# A nanobody at a glutamate-bearing strand of thioredoxin

A glutamate sits in the middle of this site on the thiol reductase thioredoxin of Sphingobacterium. It projects from a β-strand, with a second glutamate and a cluster of hydrophobic side chains nearby. The binder is a nanobody (VHH) whose three variable loops, CDR1, CDR2 and CDR3, all reach this surface. The structures and binding effects described here are computed, not measured.

Target sequence: MARIIKFEKNDCAPCAQVSAYLDQKGIQYETVNPFDEPDLAARFKIRTVPTVIVLENEEIQHRIIGFKPEELAAIAL

Starting nanobody: QLQLVESGGGLVQAGGSMRLSCAASRNFGRSPMGWHRQAPGKQRELVAKINNRRTEYADSVKGRFTISRDNTKNTVYLQMNSLKVEDTAVYYCAAERLLTNSTYWGQGTQVTVSS

Here is the predicted structure of the unmutated complex.
């Protein structure tokens, strides 16, 4: 199934908004701080936070930059 | 780097209760976490699993064990009630890292239920 990763940092209001959305929907996700894991951030070309990556079959199906509820809604389906 | 530390195991009388804790070294969001156990001479088996919305239990522990998660402490708990001698095993915390599609395991904690 799809694997959902949210790249975030501390003290980031839009990161908290994304988490609140995902939690409200009961969506399973992992959080990653790109400053703690810079090699993974580079591999996924993460330039800003929050960025949500949706993986399916090891391929990026969605890349959602910032808090965008309309794009996040597509993950729930 | 994810590290899992189990605690709370030990010796308990049959019919008793015990709570296991598993602390993750940092917040990894709402990735699946759970408990497995391995009795001597047996294969490791799933006991309970929790993700952001759902819990799952082995049939042998339903109604007796409860898994819960405290996201403020990055900790998962297993409350074990009405313990039986057959619950004796090493209990392992597991976490699934979604980014790498891999499972991380704790070192395990011994639970011994005496009659």
């Amino acid at each position: 199934m799809a694997r959902i990763i949210k790249f975030e940092k501390n003290d980031c209001a839009p990161c908290a908004q994304v988490s609140a959305y995902l939690d409200q929907k009961g969506i399973q996700y992992e959080t990653v701080n790109p400053f703690d894991e810079p090699d993974l951030a580079a591999r996924f070309k993460i330039r800003t936070v929050p960025t949500v990556i949706v993986l399916e079959n090891e391929e990026i199906q969605h890349r959602i930059i910032g808090f965008k509820p309309e794009e996040l809604a597509a993950i729930a389906l | 780097q994810l590290q899992l530390v189990e605690s709370g195991g030990g010796l308990v009388q049959a019919g008793g209760s015990m709570r296991l804790s598993c602390a993750a070294s940092r917040n990894f969001g709402r990735s699946p976490m759970g408990w497995h156990r391995q009795a001597p001479g047996k294969q490791r088996e799933l006991v309970a699993k929790i993700n952001n919305r759902r819990t799952e239990y082995a049939d042998s522990v339903k109604g007796r064990f409860t898994i819960s998660r405290d996201n403020t402490k990055n900790t998962v708990y297993l409350q074990m009630n009405s313990l039986k001698v057959e619950d004796t095993a090493v209990y392992y915390c597991a976490a699934e890292r979604l980014l790498t599609n891999s499972t991380y395991w704790g070192q395990g904690t011994q639970v011994t239920v005496s009659s």

Residues are numbered sequentially along each chain, without an antibody numbering scheme. The central glutamate is the target's Glu30. At the start, CDR1 hydrogen-bonds to its neighbours Tyr29 and Thr31, CDR2 meets the target loop from Gly26 to Gln28, and CDR3 extends across Glu30 to the target's Ile5, Leu40 and Phe44. Each round makes one or more changes to the best design so far, called the reference, and is judged against it.

## CDR2 and CDR1 beside the strand

Round 1 makes the change Asn51→Arg in CDR2, where the asparagine lies against the target's Gln28 and hydrogen-bonds to it. Predicted affinity falls. The variant has no reliable modelled pose, so its contacts are unknown, but a long, charged side chain may fit poorly where a short amide meets another amide.

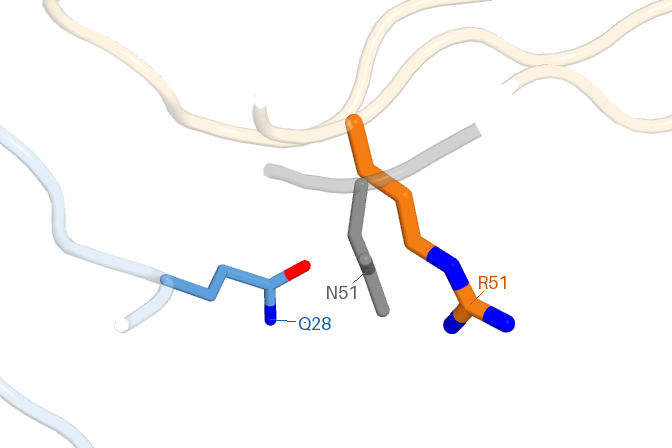
Asn51→Arg beside target Gln28, with the old side chain in gray, the new one in orange and target residues in blue. Throughout, dashed lines are the polar contacts of just the one model drawn; some don't hold up in repeat predictions, and the text doesn't count them.

Round 2 tries Phe28→Leu in CDR1, replacing a ring that rests on the target's Glu30. The variant scores level with the reference, which stays as it is. Leucine only grazes target Tyr29, Glu30 and Thr31, suggesting that the ring's packing contributes little.

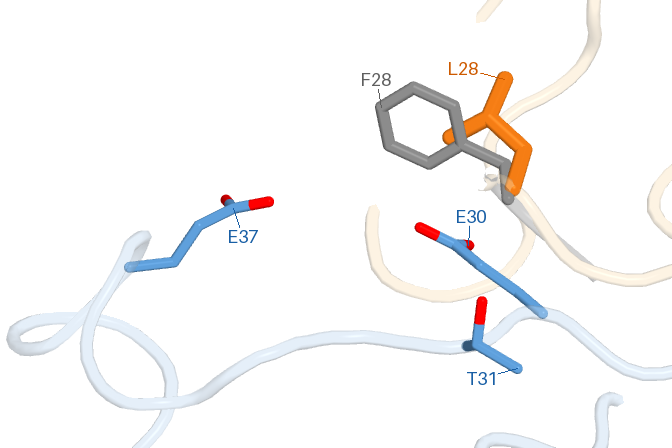
Phe28→Leu with target Glu30, Thr31 and Glu37.

## CDR3 and the hydrophobic patch

Round 3 introduces Leu98→Arg in CDR3. The leucine lies along target Gln28, Tyr29 and Glu30, while its backbone hydrogen-bonds to target Arg3 and Glu30. Computed binding goes down sharply, and no dependable pose emerges. A plausible reason is that arginine gives up compact nonpolar packing and brings a positive charge close to Arg3.

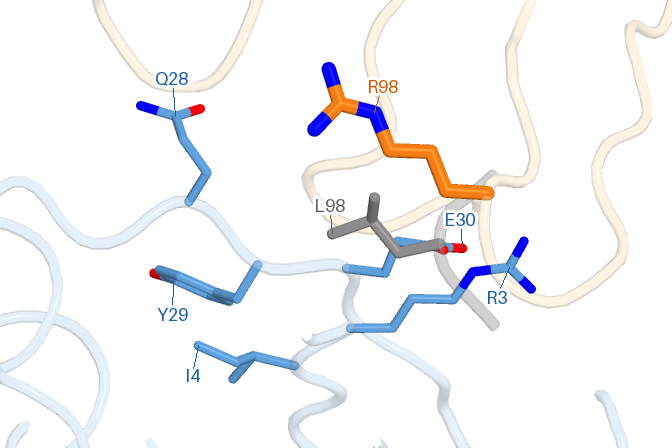
Leu98→Arg among target Arg3, Gln28, Tyr29 and Glu30.

Round 4 moves one position along, with Leu99→Trp. This leucine also hydrogen-bonds through its backbone to target Arg3 and Glu30, and its side chain sits in the patch formed by Ile5, Leu40 and Phe44. The variant scores far below the reference and cannot be placed with confidence. Tryptophan is hydrophobic, but its two rings are probably too large for the space.

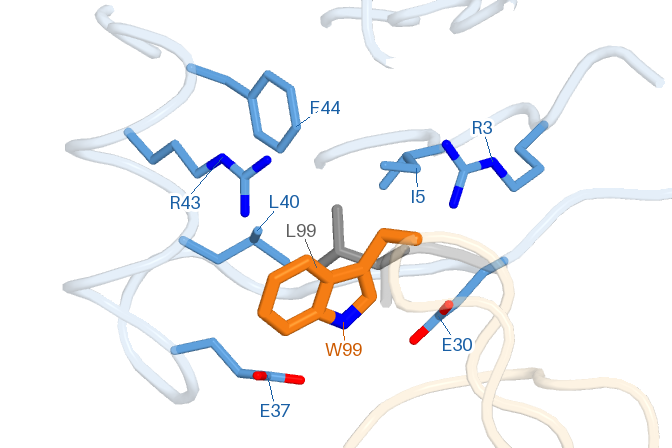
Leu99→Trp at target Ile5, Leu40 and Phe44.

In round 5, Leu99→His replaces the same leucine on the same three hydrophobic residues. Predicted affinity falls, again without a trustworthy pose. Histidine is smaller than tryptophan, but its ring nitrogens favor hydrogen-bond partners, which a nonpolar patch is unlikely to supply.

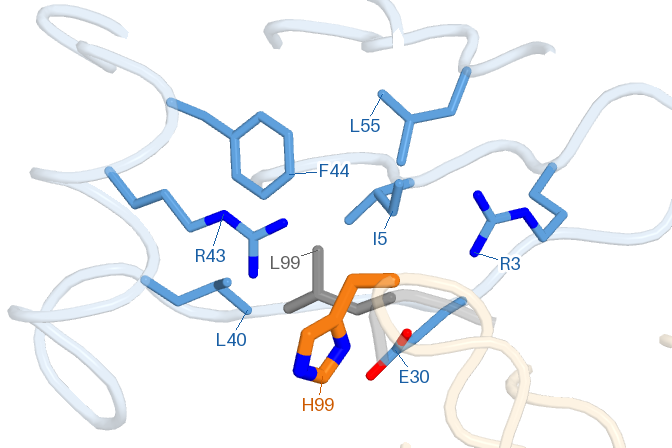
Leu99→His with target Ile5, Leu40, Phe44 and Leu55.

Round 6 tests Leu99→Val, shortening the side chain that meets target Ile5, Leu40 and Phe44. Computed binding goes up, and this variant becomes the reference. Valine keeps all three contacts and adds packing against target Glu30 and Val32. Its backbone still bonds to Glu30, though no longer to Arg3. Elsewhere, binder Asn52 trades a hydrogen bond to target Asp23 for one to the backbone of target Gly26. Valine branches close to the backbone, which may let the loop settle more snugly against the strand.

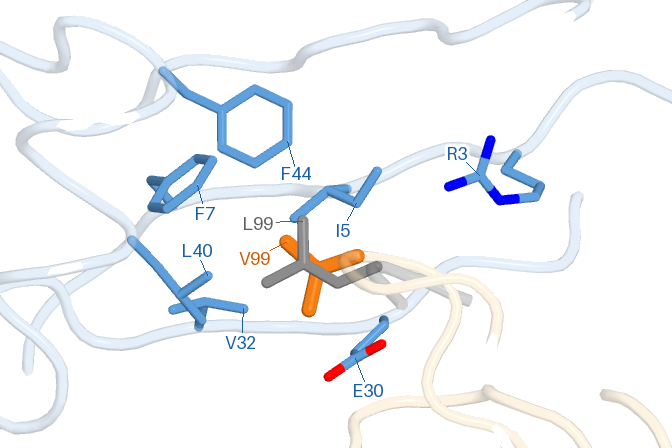
Leu99→Val among target Ile5, Glu30, Val32, Leu40 and Phe44.

## Around the target's acidic side chains

Round 7 makes Arg30→Lys in CDR1. The arginine forms a salt bridge with target Asp23, leans on Asp23 and Tyr29, and shares a backbone hydrogen bond with Tyr29. Predicted affinity is essentially unchanged, so arginine stays. Lysine preserves the salt bridge and both contacts with Tyr29, which suggests that either long, positive side chain can serve.

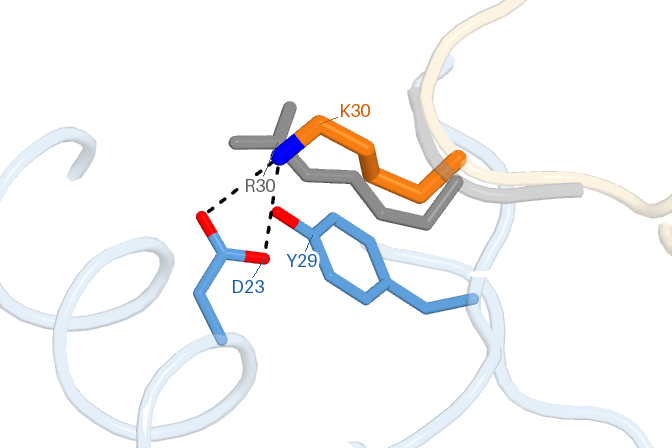
Arg30→Lys beside target Asp23 and Tyr29.

Round 8 combines Arg97→Lys + Leu98→Tyr in CDR3. The arginine lies against target Glu30 and forms salt bridges with both Glu30 and Glu37, while the leucine runs along the target strand. Computed binding goes down steeply, leaving no credible pose. Lysine may fail to span the two glutamates, or tyrosine may crowd the strand, but the effects cannot be separated.

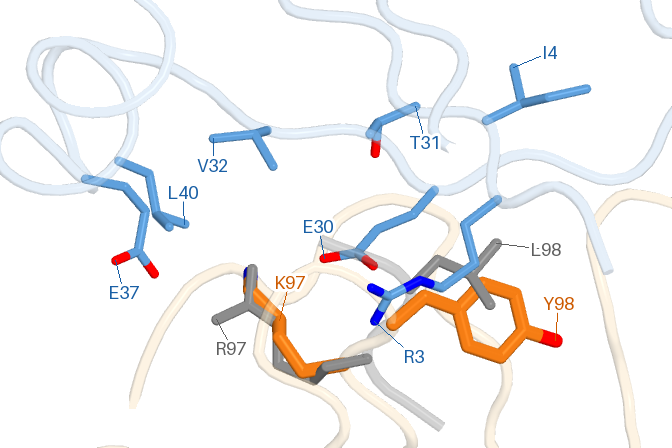
Arg97→Lys + Leu98→Tyr with target Arg3, Glu30 and Glu37.

Round 9 changes only the residue bridging those glutamates, with Arg97→Phe. The design scores far below the reference, and its pose is too uncertain to interpret. Phenylalanine offers a packing surface but no charge, so the loss of both salt bridges is the likely cost.

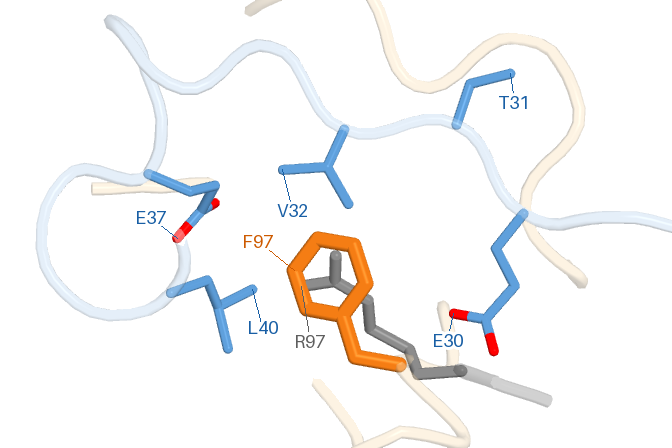
Arg97→Phe near target Glu30, Val32 and Glu37.

Round 10 tries Arg97→Tyr at the same link to target Glu30 and Glu37. Predicted affinity falls by a wide margin, with no reliable placement of the binder. A hydroxyl can hydrogen-bond to a carboxylate, but it appears to be a poor substitute for arginine's positive charge and several donor groups.

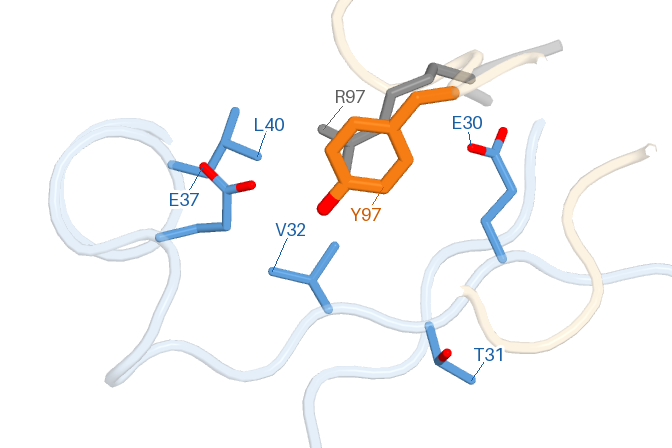
Arg97→Tyr near target Glu30, Glu37 and Leu40.

Round 11 repeats Phe28→Leu, removing the ring beside target Glu30 from a binder that now carries Val99. The variant scores above the reference and replaces it. As in round 2, leucine merely brushes target Tyr29, Glu30 and Thr31, so the contacts do not explain the gain. The value of this change may depend on what occupies binder position 99.

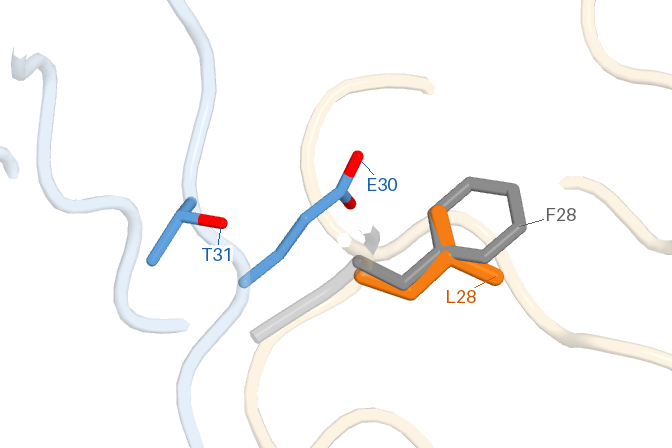
Phe28→Leu beside target Glu30 and Thr31.

Round 12 pairs Arg26→Tyr + Leu98→Asn. The CDR1 arginine rests against target Glu37 in a salt bridge, and the leucine covers target Tyr29 and Glu30. Computed binding goes down. Tyrosine meets target Asp36 and Glu37, with a hydrogen bond in place of the salt bridge. Asparagine keeps the backbone bonds but leaves the strand to lie against target Arg3. CDR1 also rearranges, and binder Arg30 and Ser31 lose their backbone pairing with Tyr29. Lost charge, lost packing or this shift could each contribute.

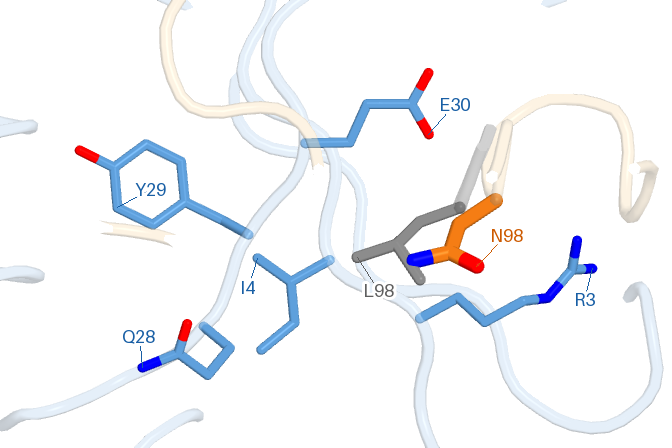
Leu98→Asn with target Arg3, Tyr29 and Glu30.

In round 13, Arg97→Leu puts an aliphatic side chain in place of the arginine shared by target Glu30 and Glu37. Predicted affinity falls sharply. Leucine makes only faint contact with Glu30, and although binder Arg26 picks up a salt bridge to that glutamate, it apparently cannot compensate. Together with the aromatic variants, this points to charge pairing as the main job of position 97.

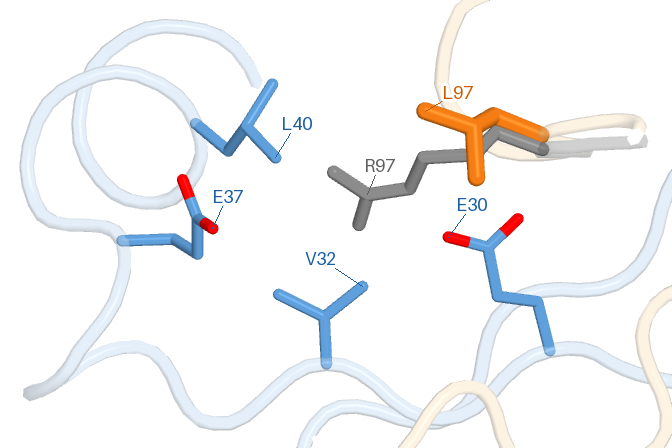
Arg97→Leu with target Glu30, Val32, Glu37 and Leu40.

Round 14 makes Arg26→Asn + Val99→Ile, altering a salt bridge to target Glu37 and the valine seated in the hydrophobic patch. The pair scores below the reference. Asparagine scarcely reaches Glu37, while isoleucine gains target Phe7 and loses Val32. Binder Ser31 loses its backbone bond to target Tyr29, and binder Asn52 stops packing against target Gly26 and Ile27. Either the missing charge or the extra bulk could be responsible.

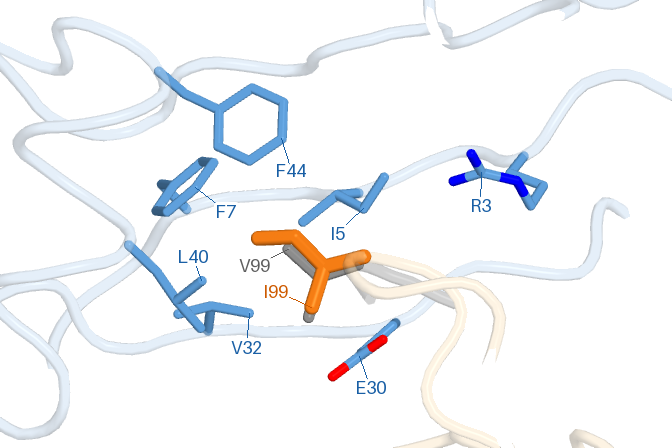
Val99→Ile among target Ile5, Phe7, Val32, Leu40 and Phe44.

## CDR2 and the loop before the strand

Round 15 tests Asn52→Arg. The asparagine fits against target Gly26, Ile27 and Gln28 and hydrogen-bonds to the backbone of Ile27. Computed binding goes down. Arginine reaches instead to target Asp23 and Tyr29, making a salt bridge and a hydrogen bond, while binder Arg30 loses its packing and backbone bond with Tyr29. The new salt bridge seems to be worth less than the close fit it displaces.

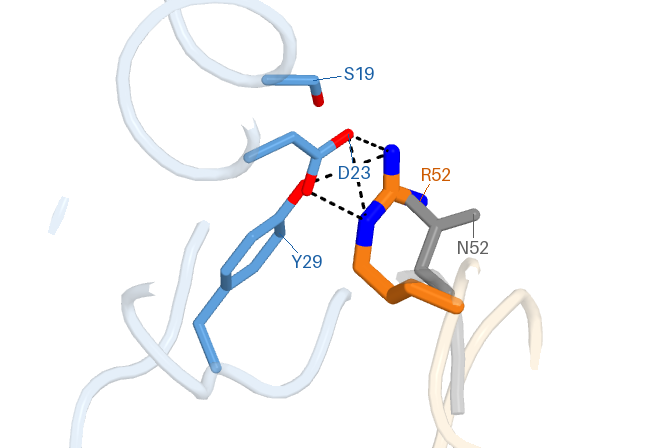
Asn52→Arg near target Ser19, Asp23 and Tyr29, with the old binder laid onto the new pose.

Round 16 combines Asn51→Gly + Arg53→Asp. In the reference, the asparagine only skims target Gln28, and the arginine hydrogen-bonds to the backbone of target Gly26. Predicted affinity rises, and both changes are carried forward. Glycine has little contact with Gln28, and aspartate has no consistent partner on the target. The new contacts appear in CDR1, where binder Arg26 gives up packing against target Glu37 but adds a salt bridge to Glu30 and a hydrogen bond to the backbone of Thr31. The benefit may therefore be indirect, and neither change can be credited alone.

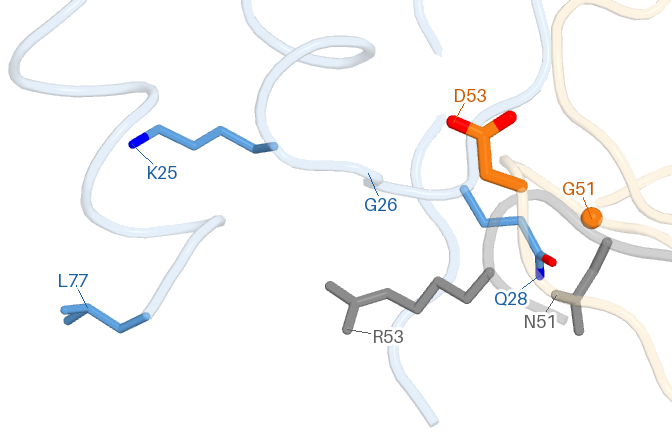
Asn51→Gly + Arg53→Asp with target Lys25, Gly26 and Gln28.

## The strand backbone and the rim of the patch

Round 17 makes Gly29→Ala + Val99→Leu. The CDR1 glycine hydrogen-bonds through its backbone to target Thr31, and the valine touches target Ile5, Glu30, Val32, Leu40 and Phe44. The variant scores below the reference. Alanine holds no lasting contact, and binder Arg30 and Ser31 lose their backbone bonds to target Tyr29. Leucine reaches target Phe7 and regains the bond to Arg3, but no longer packs against Glu30 or Val32. Round 6 suggests that leucine bears part of the cost, and alanine's methyl group may also disturb CDR1.

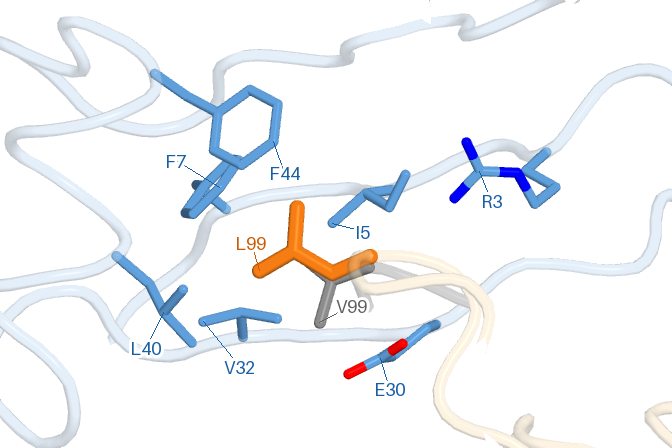
Val99→Leu with target Ile5, Phe7, Glu30, Val32 and Phe44.

Round 18 introduces Asn101→Phe in CDR3, where the asparagine rests against target Arg3. Computed binding goes down steeply. The ring keeps that contact and adds target Leu55 and Glu58, but binder Arg26 loses its salt bridge to target Glu30, and both it and binder Gly29 lose their bonds to target Thr31. Binder Asp53 also comes close to the like-charged target Asp23. Making room for the ring probably shifts the nanobody at the expense of its central contacts.

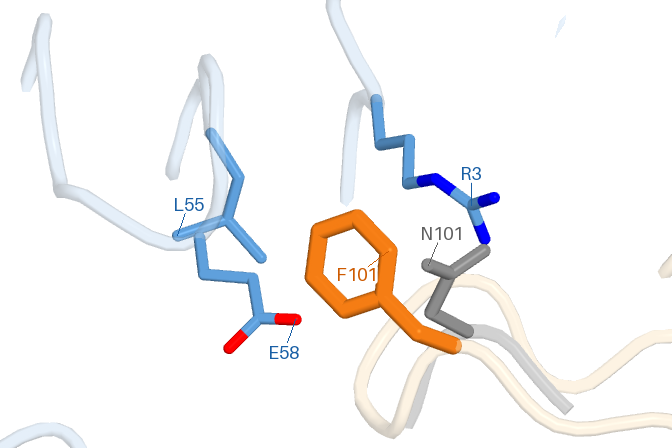
Asn101→Phe with target Arg3, Leu55 and Glu58.

## The interface as a whole

The best design is the reference from round 16, carrying Phe28→Leu + Asn51→Gly + Arg53→Asp + Leu99→Val. It scores far above the starting nanobody in computed binding, and its interface is predicted with moderate confidence.

Final nanobody: QLQLVESGGGLVQAGGSMRLSCAASRNLGRSPMGWHRQAPGKQRELVAKIGNDRTEYADSVKGRFTISRDNTKNTVYLQMNSLKVEDTAVYYCAAERLVTNSTYWGQGTQVTVSS

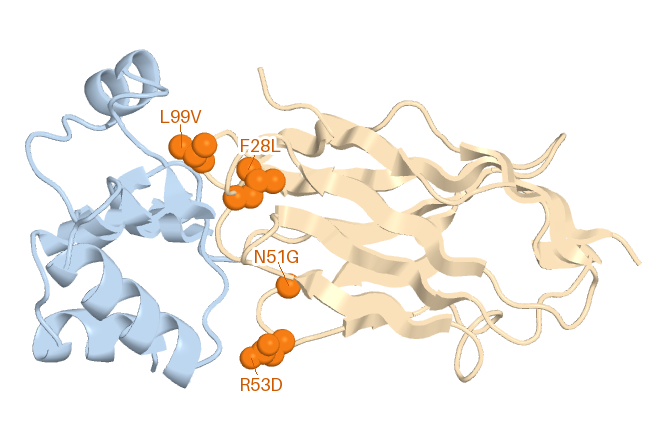
The whole final complex, with the target in pale blue, the binder in pale orange and side chains that differ from the start as orange spheres.

The predictions favor a binder that meets target Glu30 and Glu37 with positive charge. Binder Arg97 is the clearest case, since every uncharged replacement tried is very costly. Binder Arg26 pairs with the same glutamates, though it is never changed alone. Opposite target Asp23, binder position 30 accepts arginine or lysine.

For the hydrophobic patch, the predictions favor a small, branched, nonpolar residue at binder position 99, with valine the best tried, next to a leucine at 98. They also favor keeping binder Gly29, Arg30 and Ser31 bonded through their backbones to the target strand, and the short amide of binder Asn52 against the preceding loop. Binder Leu28 and the pair Gly51 and Asp53 are preferred despite making little direct contact.

The changes to avoid in the binder, on these predictions, are tryptophan or histidine at 99, phenylalanine at 101, and arginine at 51, 52 or 98. Added contacts at the edge of the site do not pay here when they come with the loss of hydrogen bonds along the strand.